The starting design was a nanobody seated against the Bacteroidota Clp protease adaptor ClpS, which it contacted through CDR1 and CDR3.

Target sequence: MIFYNSIKDYENPKRQYEEEVLVLEDTDDVYKLIVHNDDVHTFDYVIDSLVEICKHTLEQAEQCTILIHYKGKCTVKTGSMELLKPMHEKLISRELTSEIV

Starting nanobody: ELQLVESGGGLVQAGGSLTVSCAASGRTKFIIGMGWSRQAPGKERELVAGIDSDGNTNYADTVKGRFTISRDNAKNTLYLQMNSLKPEDTAMYYCAAQLRGLGSASFGYWGQGTQVTVSG

A model of the two together, with the target as the first chain:
Amino acid sequence: MIFYNSIKDYENPKRQYEEEVLVLEDTDDVYKLIVHNDDVHTFDYVIDSLVEICKHTLEQAEQCTILIHYKGKCTVKTGSMELLKPMHEKLISRELTSEIV
Amino acid sequence: ELQLVESGGGLVQAGGSLTVSCAASGRTKFIIGMGWSRQAPGKERELVAGIDSDGNTNYADTVKGRFTISRDNAKNTLYLQMNSLKPEDTAMYYCAAQLRGLGSASFGYWGQGTQVTVSG
């Protein structure tokens, strides 16, 4: 994806079809990987998982874990389905409750 | 990851004294309480003494007045001073940490233990 790199087509009134917009850029849909609260895991287990799987810094993982605890969930990563699906699968294998939305 | 390492156990005569120690290392930020439990052969593990993050202590009735729990926050080390020891105090003594859970519960984590044997 990609169509924004061809911005020049906007000036052509004739056929705007190619100005692509993406969507828009967004044929790459932007998804959210969310981790939900549970009664099974410690803060440390969640923090280690976010650092290892989602590549958080320690501080980012701590802040997300605090949000999961107090607010019930936290978005831990955003991006394409191609990026998020392997992370989601690893979180599930660690028995964490995650979803992609 | 949190690690708890107990030390200081050994053989002591009845009426004697012994101090056991627990060094905590790793991610200790989310410990909400620490304590000592013990397990004698053939018996269930029992809580002996605890200390929370505010410094409040509690003791099992069987050790009140004889045992003192304390903590050195600078060294991340927990202590149990055991005085007037009796043969029934013979047990494996485990350092325990109460860890903050993601939900509303908390969880116990234990070290490998240090053996205390009281003879006589």

All structures and effects on binding described here were computed, and none was measured. Numbering is sequential along each chain, with no antibody scheme applied. Residues cited from 37 to 70 belong to the target, and all others to the binder.

In CDR1, Arg27 formed salt bridges with target Asp44 and Asp48, Lys29 paired with Glu62, and Phe30 lay against Phe43, Ile47 and Glu62. In CDR3, the backbones of Arg100, Leu102, Gly103 and Ser104 hydrogen-bonded along the target's Asn37 to Phe43 stretch, while Leu99 and Phe107 rested on Thr42.

## Gly103Leu

Predicted engagement of the target by the Gly103Leu mutant waned sharply. The glycine backbone had hydrogen-bonded to target Asn37, Asp38 and His69, whereas the mutant could not be placed reliably. A side chain probably disturbed this close approach.

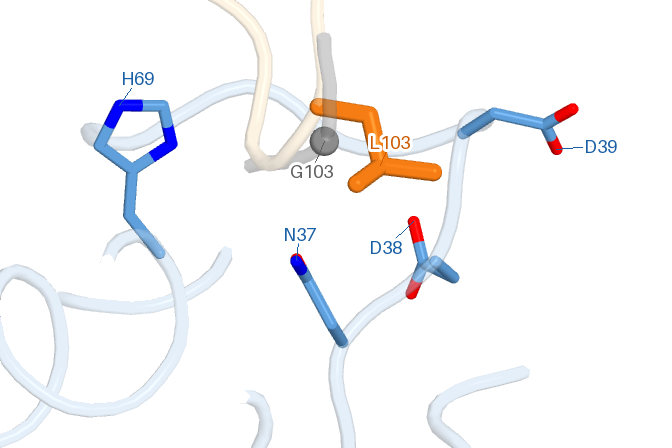
Gly103Leu, with the old residue in gray, the new in orange, and target Asn37, Asp38, Asp39 and His69 in blue. The close-ups each come from a single predicted structure, whose polar contacts are dashed; a bond that most other predictions lack is treated as absent in the text.

## Leu102His

Leu102His was built from the incumbent, still the starting design, and was predicted to be much the weaker binder. Leucine had nestled against target Asn37, Asp38, Val46 and Ile68. Histidine gave no trustworthy pose, but a polar ring plausibly suited the aliphatic Val46 and Ile68 poorly.

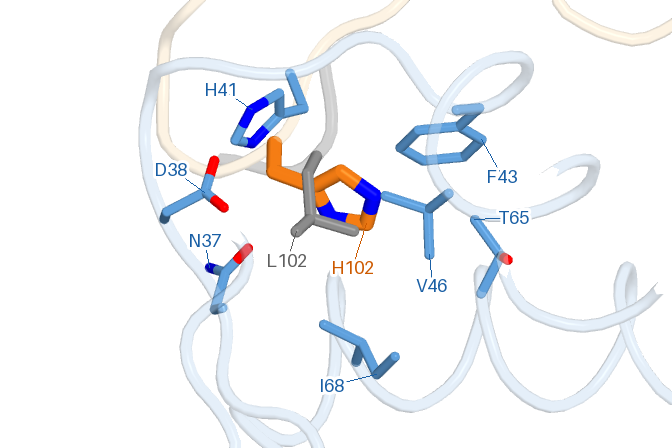
Leu102His among target residues including Asn37, Asp38, Val46 and Ile68.

## Arg100Phe

Here Arg100Phe lowered predicted binding. Arginine had leaned on target Phe43 and shared a backbone hydrogen bond with it. Phenylalanine could in principle do both, and the mutant's placement was too uncertain to explain the loss.

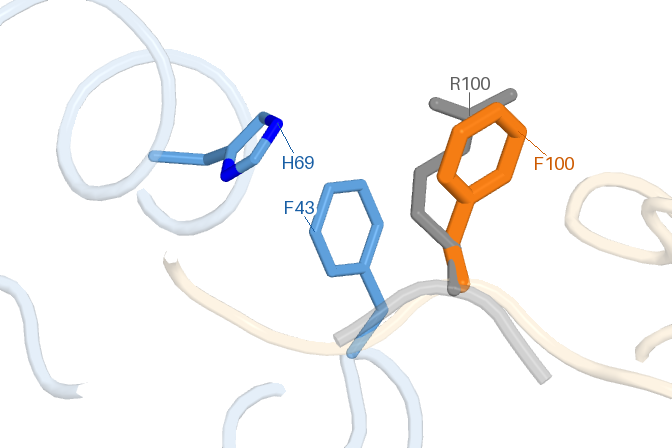
Arg100Phe beside target Phe43 and His69.

## Arg27Phe

Modelled binding after Arg27Phe moved downward from the incumbent. No dependable pose emerged, but a neutral ring cannot replace arginine's salt bridges to target Asp44 and Asp48, which was the likely cost.

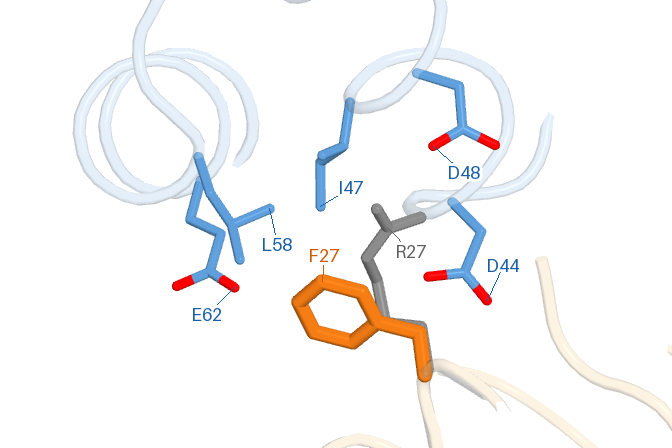
Arg27Phe laid onto the earlier pose, near target Asp44, Ile47 and Asp48.

## Gly101Ala

With Gly101Ala, computed engagement fell steeply. Glycine had only grazed target His41, Thr42, Phe43 and His69, and the mutant had no well-defined placement. Such a penalty for a methyl group suggested that the loop needed glycine's small size or backbone freedom.

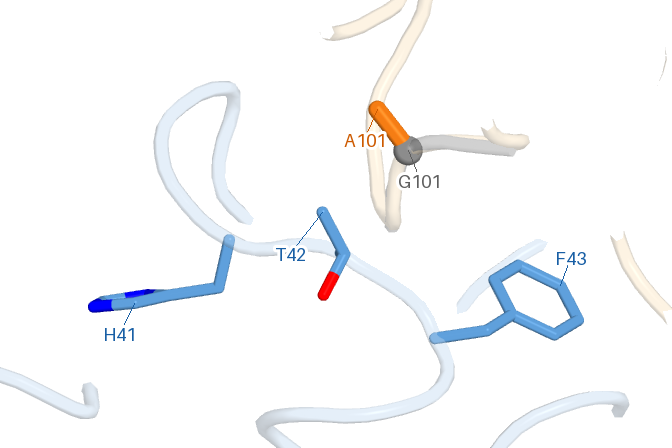
Gly101Ala beside target His41, Thr42 and Phe43.

## Gly101His

The Gly101His mutant, made from the incumbent, was expected to bind far more weakly. Glycine's light contacts gave way to an uncertain pose. As with alanine, crowding or a distorted loop seemed plausible.

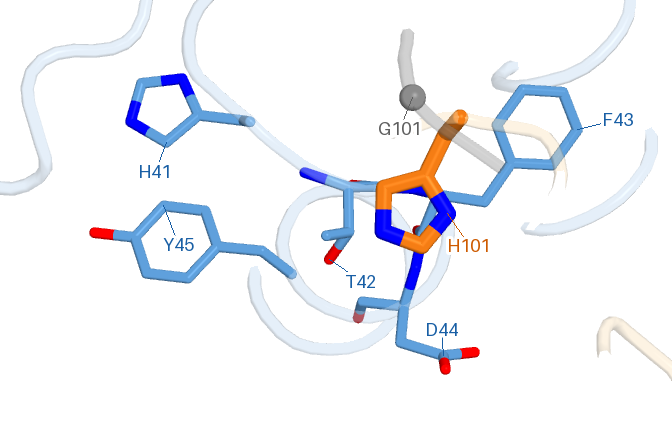
Gly101His overlaid on the earlier pose, with target His41 through Tyr45.

## Leu102Pro

Leu102Pro greatly lowered predicted binding. Proline lacks the amide hydrogen that leucine may have used in its backbone bond to target His41, and it has less reach toward Val46 and Ile68. Without a reliable pose, both explanations remained inferences.

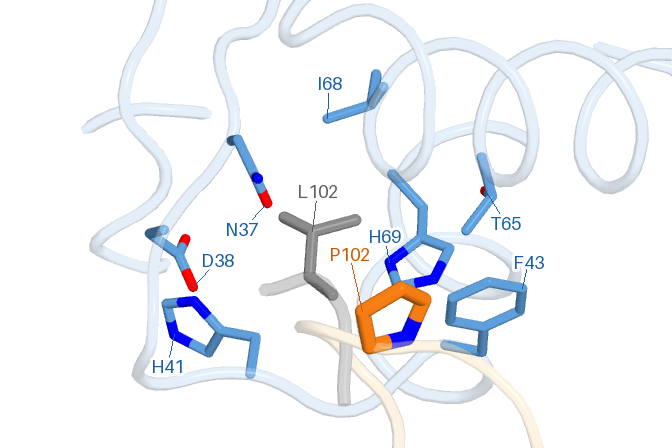
Leu102Pro laid onto the earlier pose, near target Asn37, His41, Phe43 and Ile68.

## Phe30Tyr

Per the model, binding moved upward after Phe30Tyr, and this mutant became the incumbent. The ring still lay against target Phe43 and Ile47, and it now hydrogen-bonded to Glu62. Tyrosine's hydroxyl apparently suited a hydrophobic patch with an acid at its edge.

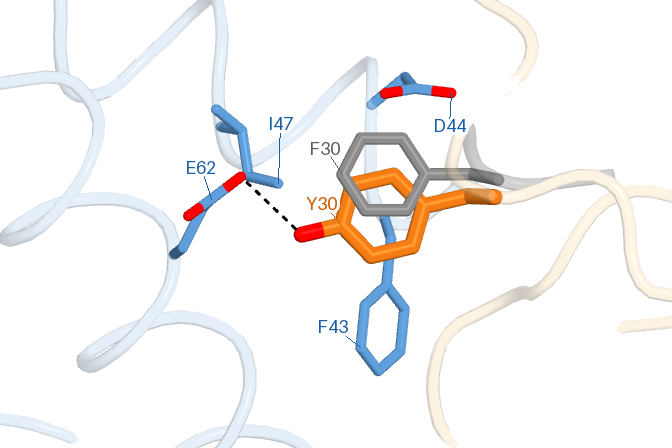
Phe30Tyr, with the old binder laid onto the new pose, beside target Phe43, Ile47 and Glu62.

## Gly101Ile

Predicted engagement dropped heavily when Gly101Ile was added to the new incumbent. Isoleucine pressed on target Asp39 through Thr42, a closer contact than glycine's, but the pose shifted. Leu102 lost its packing on Phe43 and His69 while gaining a backbone bond to the latter, and Ser104 lost a bond to Asp39. The added contact apparently could not replace the fit that glycine allowed.

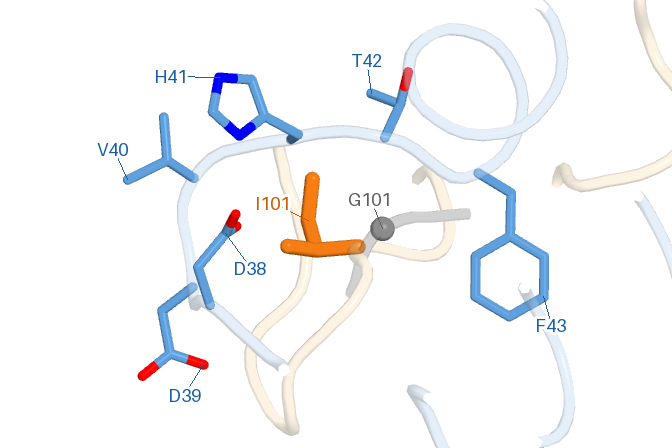
Gly101Ile against target Asp38 through Phe43.

## Lys29Ser

Built from the same incumbent, Lys29Ser was the weaker binder in the prediction. Lysine's salt bridge to target Glu62 disappeared, and serine found no lasting contact, presumably being too short and uncharged. The contacts of Leu102 and Ser104 also changed as they had with Gly101Ile, so that rearrangement was not specific to either mutation.

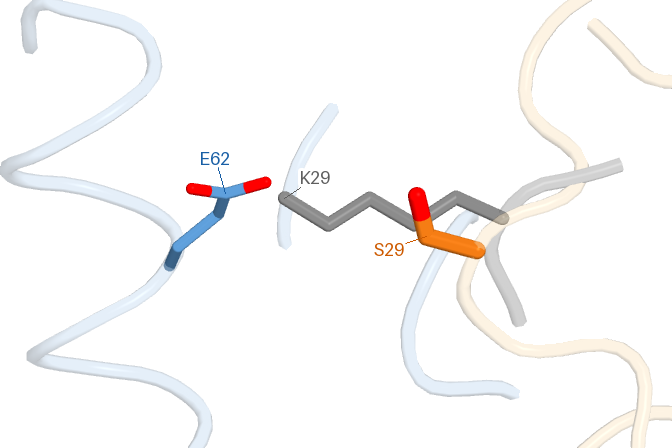
Lys29Ser opposite target Glu62.

## Leu99Lys

Here Leu99Lys raised predicted binding, and it was carried forward with Tyr30. Leucine had rested on target Thr42, while lysine formed a salt bridge with Asp44 in a shifted pose. Better charge pairing with this acidic surface probably accounted for the gain.

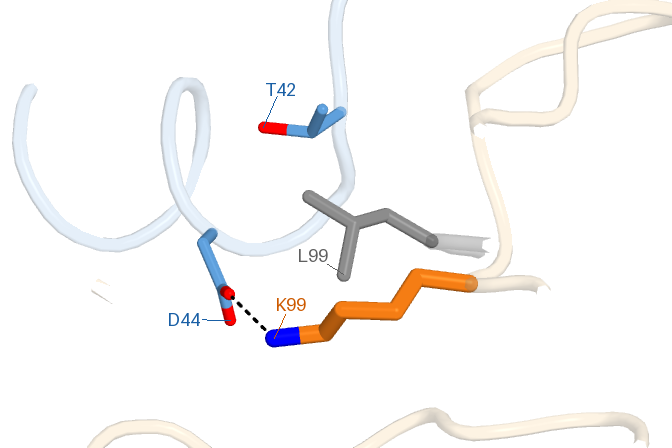
Leu99Lys beside target Thr42 and Asp44.

## Gly103Ser

After Gly103Ser, modelled binding moved far below the incumbent's. Serine kept the backbone bond to target Asp38 and added a hydrogen bond to Asp39, but gave up glycine's bonds to Asn37 and His69. The pose shifted, and Lys29 parted from Glu62. Even a small side chain seemed to unseat the loop.

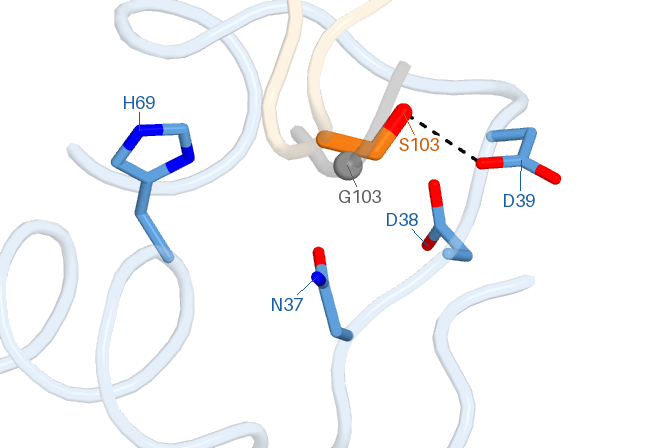
Gly103Ser with target Asn37, Asp38, Asp39 and His69.

## Gly103Lys

Computed engagement by the Gly103Lys mutant waned severely. Lysine lay along target Asn37, Asp38 and Asp39 and retained the Asp38 backbone bond, yet formed no salt bridge. As with serine, this position's bonds to Asn37 and His69 vanished, suggesting that backbone geometry mattered more than added contact.

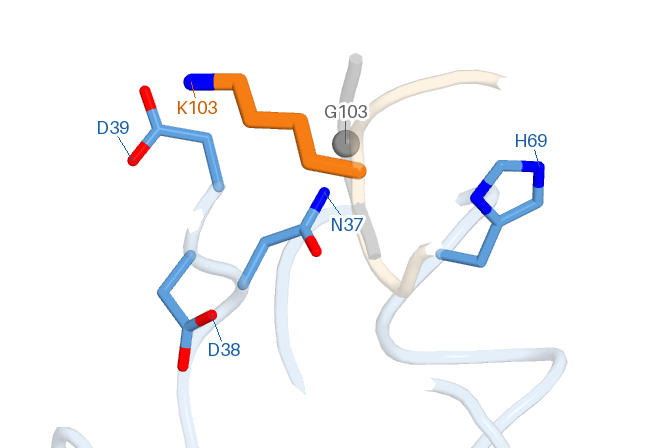
Gly103Lys alongside target Asn37, Asp38, Asp39 and His69.

## Phe107His

Phe107His was built from the incumbent and, as the stronger predicted binder, replaced it. Phenylalanine had contacted target His41 and Thr42, whereas histidine touched only Thr42. A smaller, polar ring may have suited these polar neighbors, but the contacts did not explain the gain.

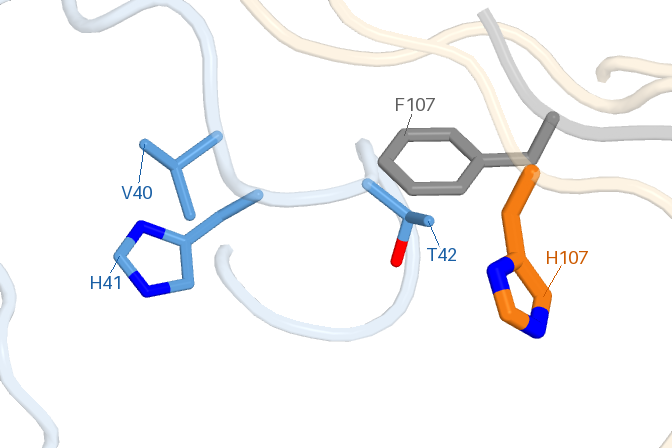
Phe107His near target Val40, His41 and Thr42.

## Arg100His

Arg100His kept predicted binding about steady, so the incumbent retained arginine. Histidine preserved the packing and backbone bond with target Phe43 and also reached His69. Given the earlier loss with phenylalanine, the position seemed to prefer a polar side chain without requiring arginine itself.

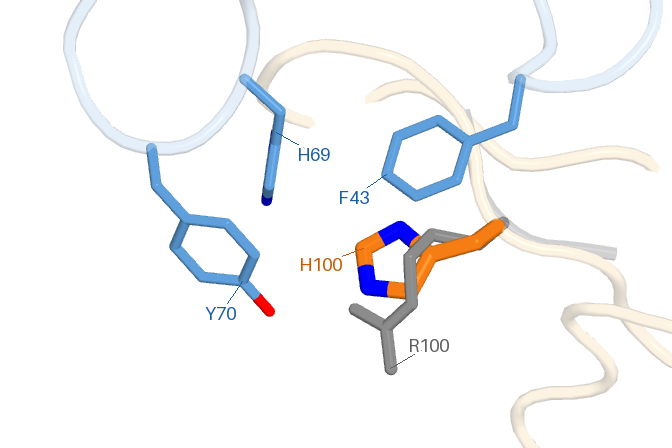
Arg100His beside target Phe43, His69 and Tyr70.

## Tyr30Ala

Per the model, binding after Tyr30Ala moved sharply downward. Tyrosine's packing on target Phe43 and Ile47 and its hydrogen bond to Glu62 were gone, and alanine merely brushed Asp44. A methyl group was presumably too small to cover the patch.

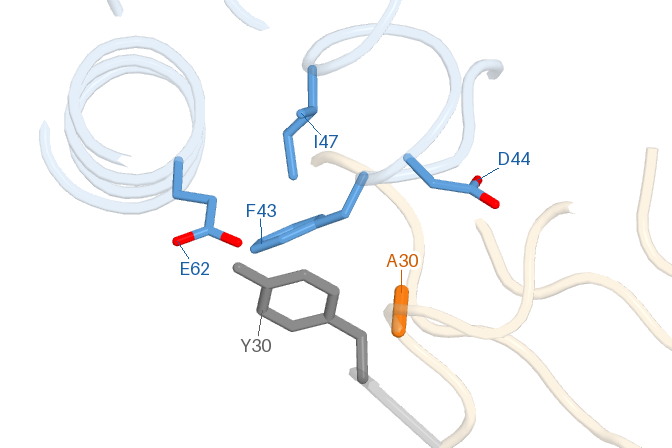
Tyr30Ala facing target Phe43, Asp44, Ile47 and Glu62.

## Lys99Gln

Predicted engagement declined greatly with Lys99Gln. Glutamine still reached target Asp44, but through a hydrogen bond in place of the salt bridge. Together with lysine's advantage over leucine, this pointed to positive charge as the useful property.

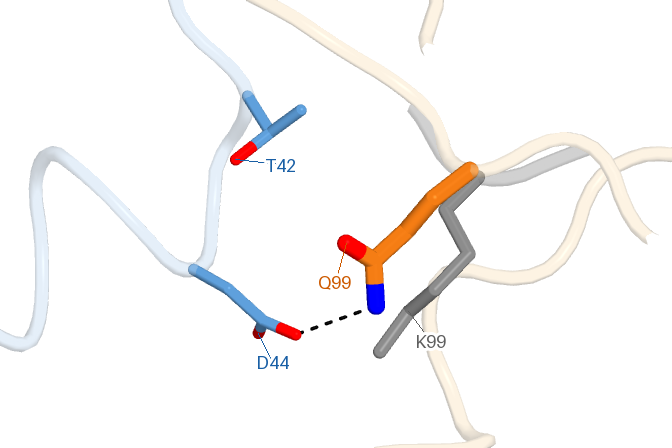
Lys99Gln near target Thr42 and Asp44.

## Lys29Arg

The Lys29Arg mutant was computed to bind more weakly than the incumbent it came from. Position 29 left target Glu62 to pair with Asp44 and Asp48, and Arg27 lost its own bridge to Asp44, although Arg100 gained a hydrogen bond to Tyr70. The new arginine seemed to compete for acids already engaged and, like serine, it forfeited the Glu62 bridge.

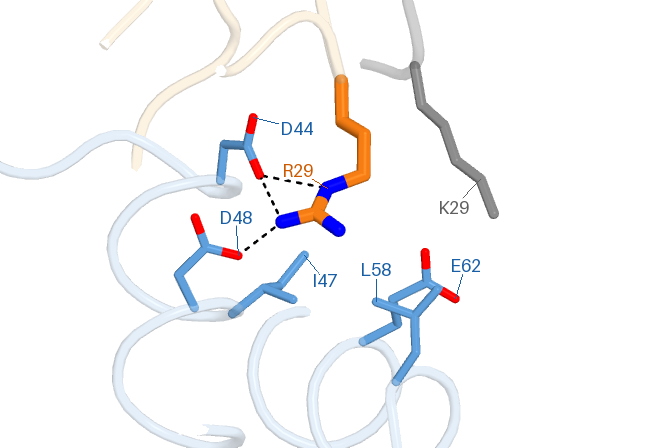
Lys29Arg with target residues including Asp44, Asp48 and Glu62.

## Tyr30Ile

Here Tyr30Ile lowered modelled binding by a wide margin. Isoleucine settled against target Asp44, losing tyrosine's contacts with Phe43, Ile47 and Glu62. Hydrophobicity alone appeared insufficient without the reach and flat face of an aromatic ring.

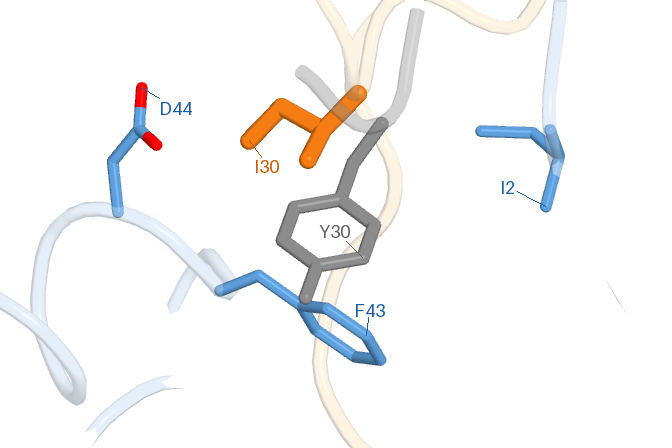
Tyr30Ile, with the old binder laid onto the new pose, near target Phe43 and Asp44.

## The final design and what the target favored

The best design was Phe30Tyr + Leu99Lys + Phe107His, which was predicted to bind far better than the start and had a confidently modelled interface.

Final nanobody: ELQLVESGGGLVQAGGSLTVSCAASGRTKYIIGMGWSRQAPGKERELVAGIDSDGNTNYADTVKGRFTISRDNAKNTLYLQMNSLKPEDTAMYYCAAQKRGLGSASHGYWGQGTQVTVSG

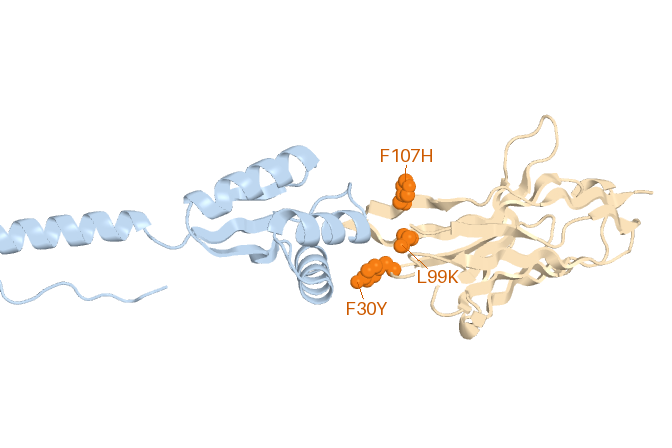
The final complex, with the target in pale blue, the binder in pale orange and the side chains changed from the start as orange spheres.

The predictions favored a CDR3 whose backbone bonded closely to target Asn37 through Phe43, with glycine at binder positions 101 and 103 and Leu102 reaching Phe43, Val46, Ile68 and His69. Around that core, they favored an aromatic ring at position 30, preferably tyrosine for its bond to Glu62, and positive charges matched to particular acids: Arg27 to Asp44 and Asp48, Lys29 to Glu62, and Lys99 to Asp44. Histidine was preferred to phenylalanine at 107, and either arginine or histidine served at 100.

The predictions argued against neutralizing positions 27, 29 or 99, exchanging Lys29 for arginine, placing phenylalanine at 100, or removing the ring at 30. They most consistently disfavored changes to Gly101, Leu102 and Gly103, where every replacement tried carried a large computed penalty, even when it added contacts.